A tryptophan flanked by aromatic neighbours marks one end of this binding site, which continues across isoleucines and several arginines. The target is a PaaX family transcriptional regulator C-terminal domain-containing protein from Psychrobacter.

Target sequence: MTEWDSTWIAVTTGGLPRSDRKVLRARARARSLLGFRELDTGLYLRPNNLSGGVDTVRARLLDLGLGEEAAVFKASVFDSVRQEKALSLWSDMQLEASYKEISQRLNDWLATKDKLPREAALRDVYLLGDAGIRSVIFDPLLPAPLVNETERQQFFATVRRFNNEGRRLWYAFFKESNL

Starting minibinder, 72 residues: SELRKLNRKLLRMALEGKSFDELDEEDKKFVEEKFGGSIREFFRAYLENPLDGPYENVIVMFFLLDAYLKEI

Predicted structure:
Amino acid sequence: MTEWDSTWIAVTTGGLPRSDRKVLRARARARSLLGFRELDTGLYLRPNNLSGGVDTVRARLLDLGLGEEAAVFKASVFDSVRQEKALSLWSDMQLEASYKEISQRLNDWLATKDKLPREAALRDVYLLGDAGIRSVIFDPLLPAPLVNETERQQFFATVRRFNNEGRRLWYAFFKESNL
Amino acid sequence: SELRKLNRKLLRMALEGKSFDELDEEDKKFVEEKFGGSIREFFRAYLENPLDGPYENVIVMFFLLDAYLKEI
């Protein structure tokens, strides 16, 4: 990630040919996976804060099936109405609440793991790990002010600590079991 | 399949304490061609279509998560 300069990566889909529902769903998934949200019909935005900038994001969208004729570009200088709308596009995700909730569950486990039987600890790691992994992998990596970056960094650090302990337990178990 | 072969290499690397960066050139090229060199995209594809048994998948998932968290 890079420091955000208040510019946007934009995608327009109005020039794409009509396609079946499977292709349309794949295109929508590609945009969603890279954190795009719809500002207006056929115009999608994300903050321009990812490493490699617009060129890198365009290449990733194409690899994910966006379609070569979709326009992908850098956008800026919105009027105040559109800028306010753009800044609000991700407000429903409640990312900071999720960071706090998942971190609490991971930290509680880290504090009590040595009191658990091994099998229970392994099962907890499997289940909590799935939640932690998905939260990290699907995080849109939004910049301030759209998200509290310090809270995200603390959440990722907690997931890393959990991952280190879970890895230690599961690697030992796997090696002992010759699985 | 080439993806299953890569997954088995990742499992071995994880158990040996190696990092994702230590992939050989052939495997790096495969990840570049299929996933644009993105650990995130490879990991996401893995989550959607696990290639091995549940225990092997757990080992590889921890390995890939560690690699991704170092990248970001």

Nothing here is measured: structures and binding effects alike are computational predictions. Each round mutates the binder, starting from the best design so far.

Q: Does isoleucine 59 to serine tend to improve or spoil binding?

A: It is predicted to spoil it badly. Ile59, in the binder's fourth helix, rests against the target's Trp170, Tyr171 and Phe174. Serine only grazes the last two, and is probably too small and polar to cover this patch.

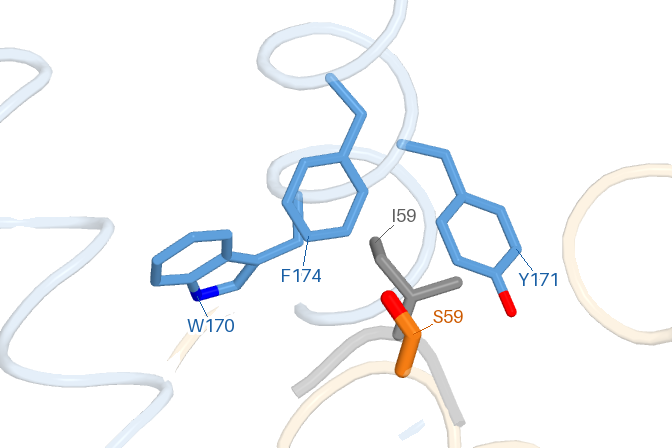
Isoleucine 59 (gray) to serine (orange), with target Trp170, Tyr171 and Phe174 (blue). Dashes in these pictures mark polar contacts in a single prediction; some don't hold up in repeat predictions, and the text doesn't count them.

Q: Is glutamate 41 to aspartate expected to raise or lower affinity?

A: It is expected to raise it, and the mutation stays. In the binder's third helix, glutamate skims target Leu34 and Leu64. Aspartate forms a salt bridge with target Arg60, suggesting that the shorter side chain places its charge better.

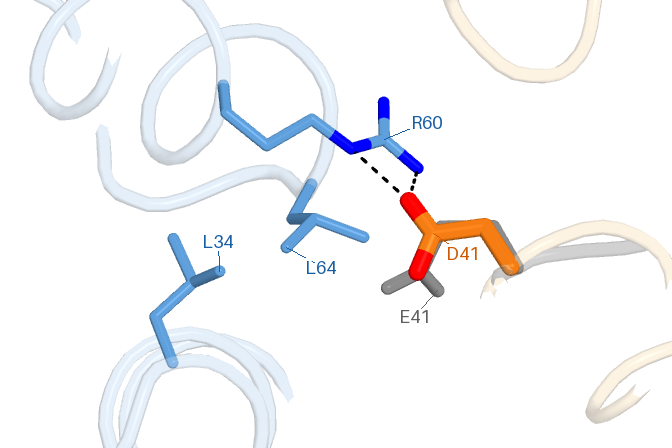
Glutamate 41 to aspartate, with target Leu34, Arg60 and Leu64.

Q: Does phenylalanine 63 to isoleucine make binding tighter or looser?

A: Far looser, by prediction. This fourth-helix ring only brushes target Tyr171, and isoleucine makes no lasting contact. The binder's Arg44 also loses a hydrogen bond, but the contacts don't readily explain so large a drop.

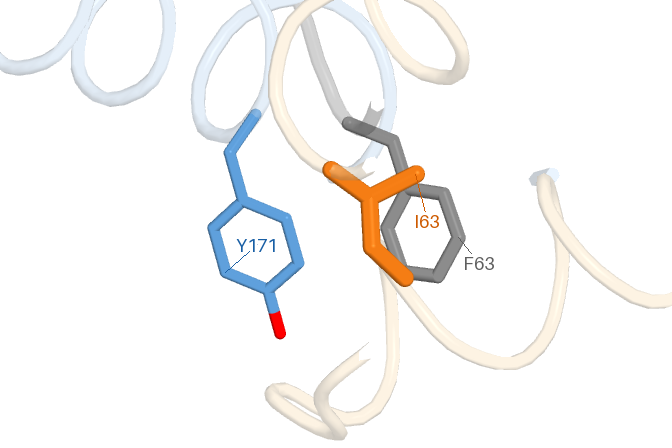
Phenylalanine 63 to isoleucine, with target Tyr171.

Q: Do arginine 44 to lysine, phenylalanine 62 to tyrosine and leucine 65 to valine improve or spoil binding?

A: Together they spoil predicted binding severely. Third-helix Arg44 hydrogen-bonds to the target backbone at Leu33 and Ile137, while lysine, despite its matching charge, finds no steady partner. Both fourth-helix mutations also shed contacts, so the blame can't be assigned.

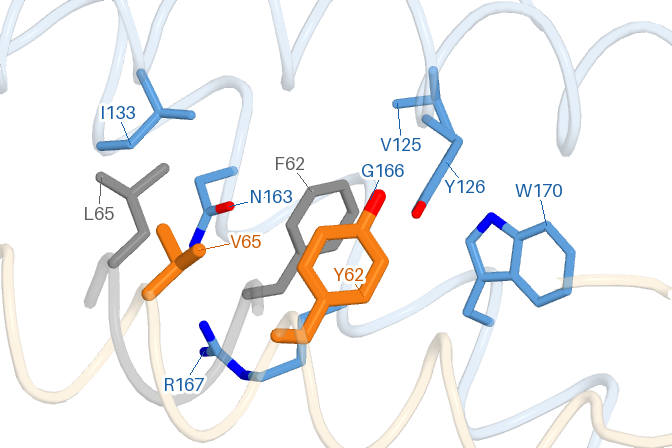
Phenylalanine 62 to tyrosine and leucine 65 to valine, with target Ile133, Asn163 and Trp170.

Q: Should leucine 15 to glutamate, serine 38 to aspartate and phenylalanine 62 to asparagine enhance or reduce affinity?

A: They are expected to enhance it greatly, and all three carry forward. First-helix position 15 lets go of target Phe174 and Lys175, while loop residue Asp38 gains a salt bridge to target Arg60. Asn62 trades the ring's broad packing for hydrogen bonds to target Asn164 and the Asn163 backbone. Better polar pairing may be the reason, though the mutations arrive together.

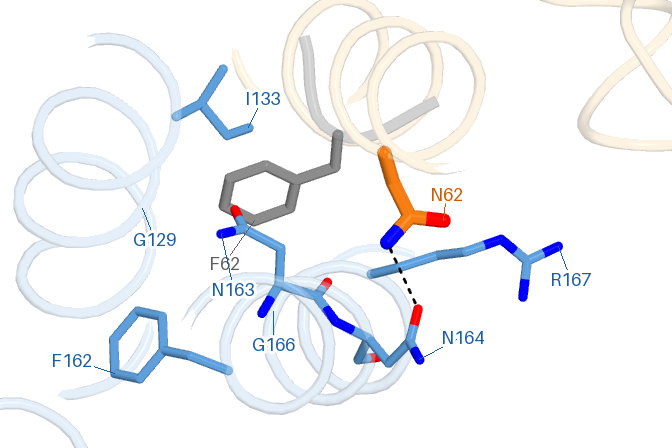
Phenylalanine 62 to asparagine, with target Asn163, Asn164 and Arg167.

Q: Does methionine 61 to tyrosine tighten or loosen binding?

A: It loosens modelled binding considerably. Fourth-helix Met61 lies against target Asp130 and Ile133, and tyrosine exchanges Asp130 for Tyr126. The binder's Leu65 loses target Ile133, so the rigid ring may be displacing its neighbours.

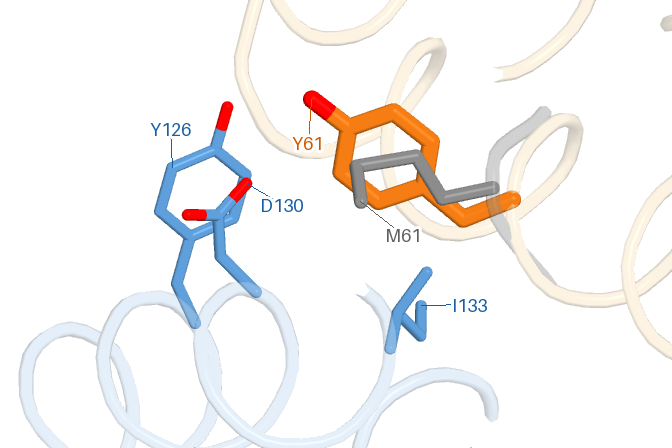
Methionine 61 to tyrosine, with target Tyr126, Asp130 and Ile133.

Q: Does asparagine 62 to isoleucine help or harm binding?

A: It is predicted to harm it greatly. Isoleucine touches target Arg167 and Trp170, and its backbone bonds to Asn163. Its side chain cannot make asparagine's hydrogen bonds, however, which likely explains the loss.

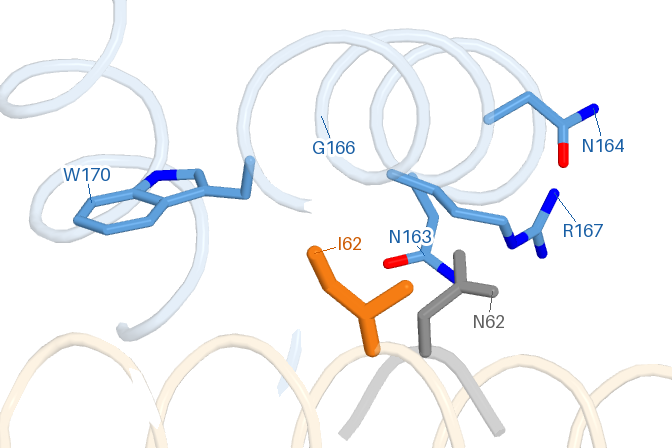
Asparagine 62 to isoleucine, with target Asn163, Asn164, Arg167 and Trp170.

Q: Are aspartate 41 to glutamate, asparagine 57 to serine and asparagine 62 to isoleucine expected to raise or lower affinity?

A: Expected affinity falls steeply. Glu41 settles against target Leu64, fourth-helix position 57 loses its hydrogen bond to target Tyr126, and Asn62's bonds vanish again. Given the previous round, Ile62 alone could account for this.

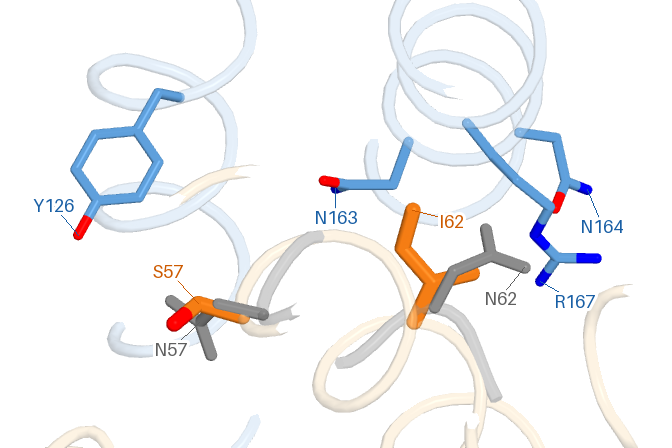
Asparagine 62 to isoleucine and asparagine 57 to serine, with target Tyr126, Asn163 and Arg167.

Q: With arginine 44 to methionine, aspartate 66 to tyrosine and leucine 69 to arginine, is binding tighter or looser?

A: It is predicted to be far looser. Previously, Arg44 bonds to the target backbone, while in the fourth helix Asp66 pairs with target Arg160 and Leu69 covers target Phe156. The variant can't be placed reliably, so its contacts are unknown.

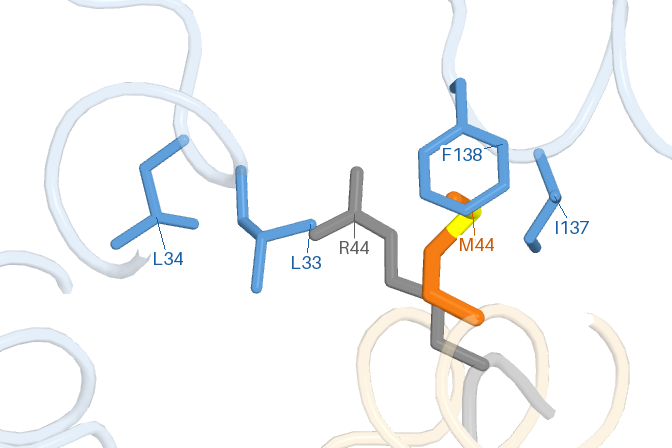
Arginine 44 to methionine, overlaid on the earlier pose, with target Leu33, Ile137 and Phe138.

Q: Do arginine 40 to lysine, glutamate 48 to glycine and isoleucine 59 to phenylalanine improve or spoil binding?

A: They spoil computed binding badly. In the third helix, Lys40 bonds to the target backbone at Leu33 instead of Ile137 and Asp139, and glycine removes a salt bridge to target Arg29. Phe59 adds contact with target Tyr171, apparently without compensating.

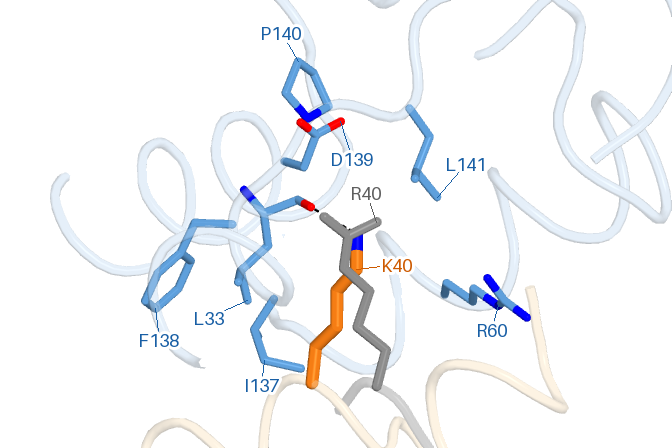
Arginine 40 to lysine, with target Leu33, Ile137 and Asp139.

Q: Should aspartate 38 to valine, leucine 47 to methionine and leucine 69 to methionine enhance or reduce affinity?

A: They are expected to do neither, and aren't kept. Val38 gives up the bridge to target Arg60 and Met69 loses target Arg160, while third-helix Met47 adds target Ile133 and Ile137. Gains and losses may cancel.

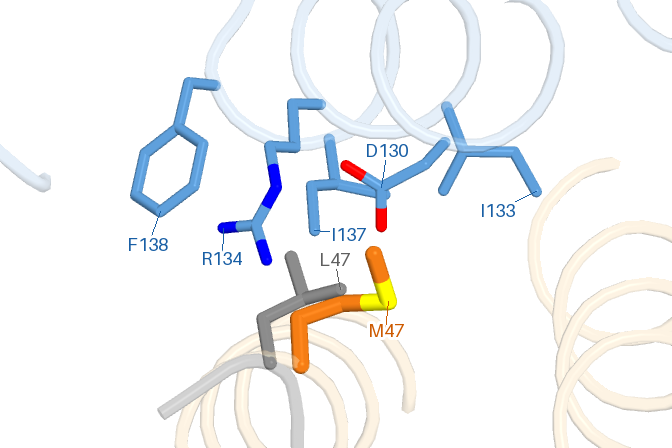
Leucine 47 to methionine, with target Ile133, Arg134 and Ile137.

Q: Does leucine 65 to phenylalanine give tighter or looser binding?

A: Much looser, in the model. The ring gains target Val136 but loses Asn163, and the binder's Arg40 and Asn62 each drop a hydrogen bond. The added bulk may shift the surrounding interface.

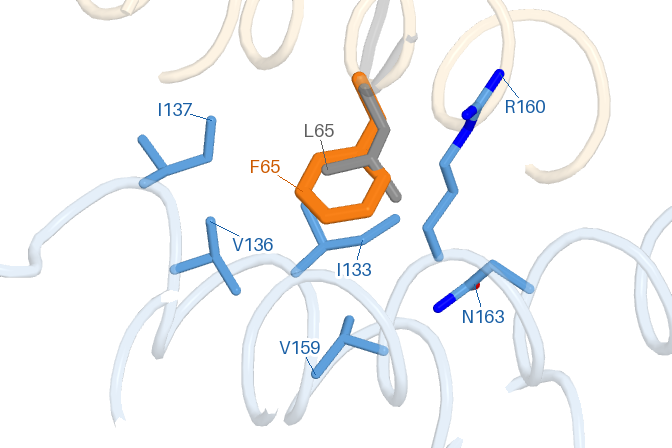
Leucine 65 to phenylalanine, with target Ile133, Val136 and Asn163.

Q: Does aspartate 66 to threonine improve or spoil binding?

A: Neither, the prediction suggests, so aspartate stays. Threonine loses the salt bridge to target Arg160 and finds no replacement, implying that this pairing contributes little.

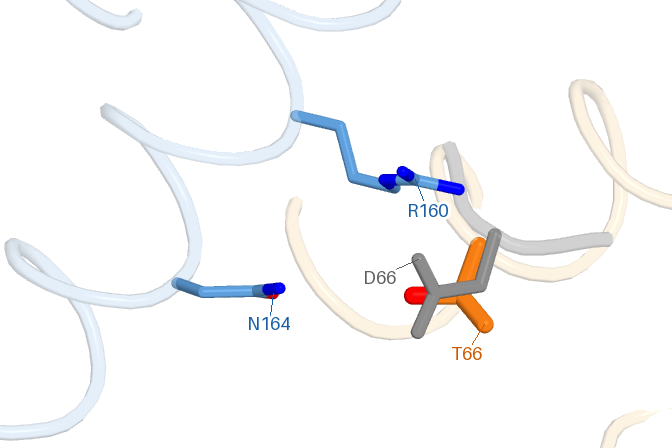
Aspartate 66 to threonine, with target Arg160 and Asn164.

Q: Is arginine 40 to tyrosine expected to raise or lower affinity?

A: It is expected to lower it sharply. Tyrosine loses the hydrogen bonds to the target backbone, and the binder's Met61 and Leu65 slip off target Ile133. Those bonds also disappear harmlessly in the Val38 round, so the wider disturbance may matter more.

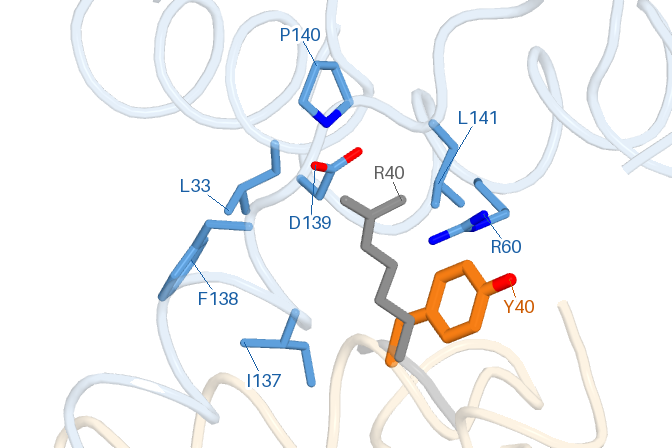
Arginine 40 to tyrosine, with target Arg60, Ile137 and Asp139.

Q: With aspartate 41 to isoleucine, is binding tighter or looser than in the best design so far?

A: It is predicted to be about equal, and aspartate remains. With Asp38 now engaging target Arg60, Asp41 hardly reaches the target. Isoleucine leans on target Arg60 and Leu64, perhaps offsetting small losses elsewhere.

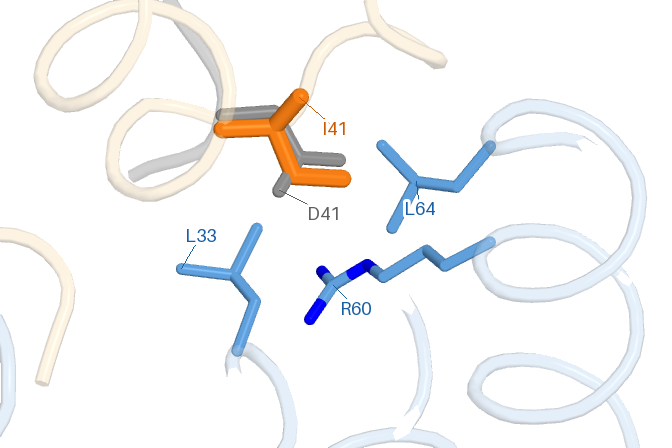
Aspartate 41 to isoleucine, with target Leu33, Arg60 and Leu64.

Q: Does leucine 47 to asparagine help or harm binding?

A: It harms predicted binding. Both residues touch and hydrogen-bond to target Arg134, but the binder's Glu48 loses its salt bridge and Asn62 its bond to the target backbone. The cost seems to be indirect.

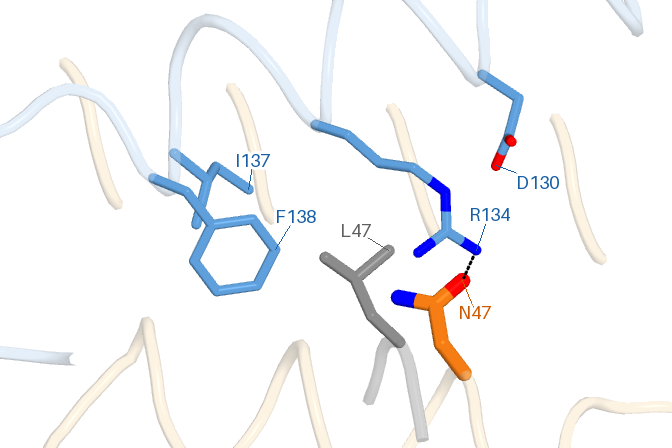
Leucine 47 to asparagine, with target Asp130, Arg134 and Ile137.

Q: Should tyrosine 68 to valine enhance or reduce affinity?

A: Neither is expected, and tyrosine is retained. This fourth-helix ring covers target Val136 and Ile137, whereas valine just grazes Val136. The ring looks dispensable, possibly because the binder's Leu47 picks up target Ile137.

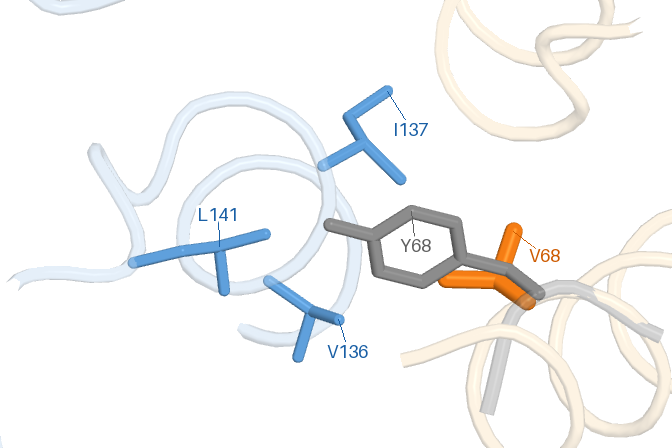
Tyrosine 68 to valine, with target Val136, Ile137 and Leu141.

Q: Do aspartate 41 to glutamine, phenylalanine 43 to valine and asparagine 62 to tryptophan tighten or loosen binding?

A: They loosen modelled binding greatly. Gln41 gains packing against target Leu33 and Leu64, but third-helix Val43 loses target Ile133. Trp62 keeps a hydrogen bond to target Asn164 while losing the one to the Asn163 backbone. Any of the three could contribute.

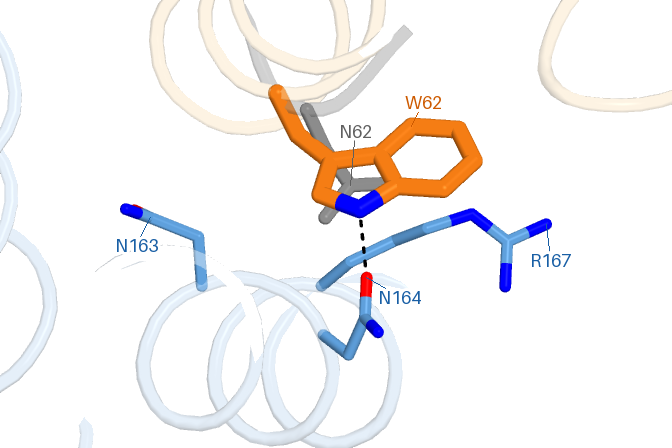
Asparagine 62 to tryptophan, with target Asn163, Asn164 and Arg167.

The best design overall comes from round five and is predicted to bind far better than the start. It carries leucine 15 to glutamate, serine 38 to aspartate, glutamate 41 to aspartate and phenylalanine 62 to asparagine.

Final sequence: SELRKLNRKLLRMAEEGKSFDELDEEDKKFVEEKFGGDIRDFFRAYLENPLDGPYENVIVMNFLLDAYLKEI

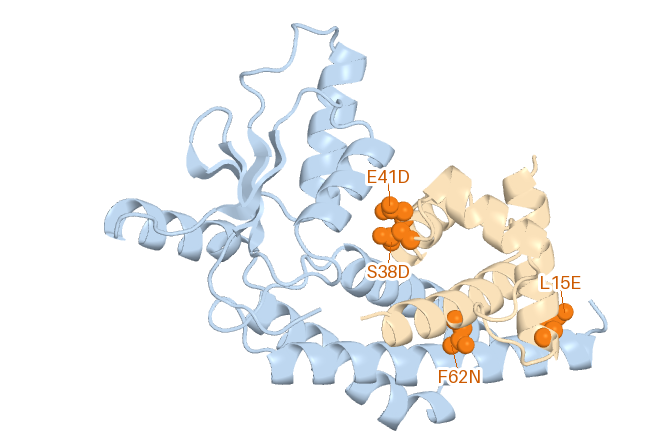
The final complex, with the target pale blue, the binder pale orange and mutated side chains as orange spheres.

So what does this target want? The predictions favor an interface carried by the binder's third and fourth helices. At binder position 62 they favor a small amide that can hydrogen-bond to the target's Asn163 backbone. An acidic residue near target Arg60, at binder position 38 or 41, features in both improvements, though that bridge appears replaceable.

They also favor keeping the binder's hydrophobic Leu47, Ile59, Met61, Phe63 and Leu65, along with its long, charged Arg40. Phe43, Arg44 and Glu48 look useful too, but change only alongside other mutations. Binder positions 66 and 68 are more forgiving, as is 41 once Asp38 is present. The changes to avoid, by prediction, are aromatic rings at 40, 61 or 65, small polar residues at 47 or 59, and a hydrophobic side chain at 62.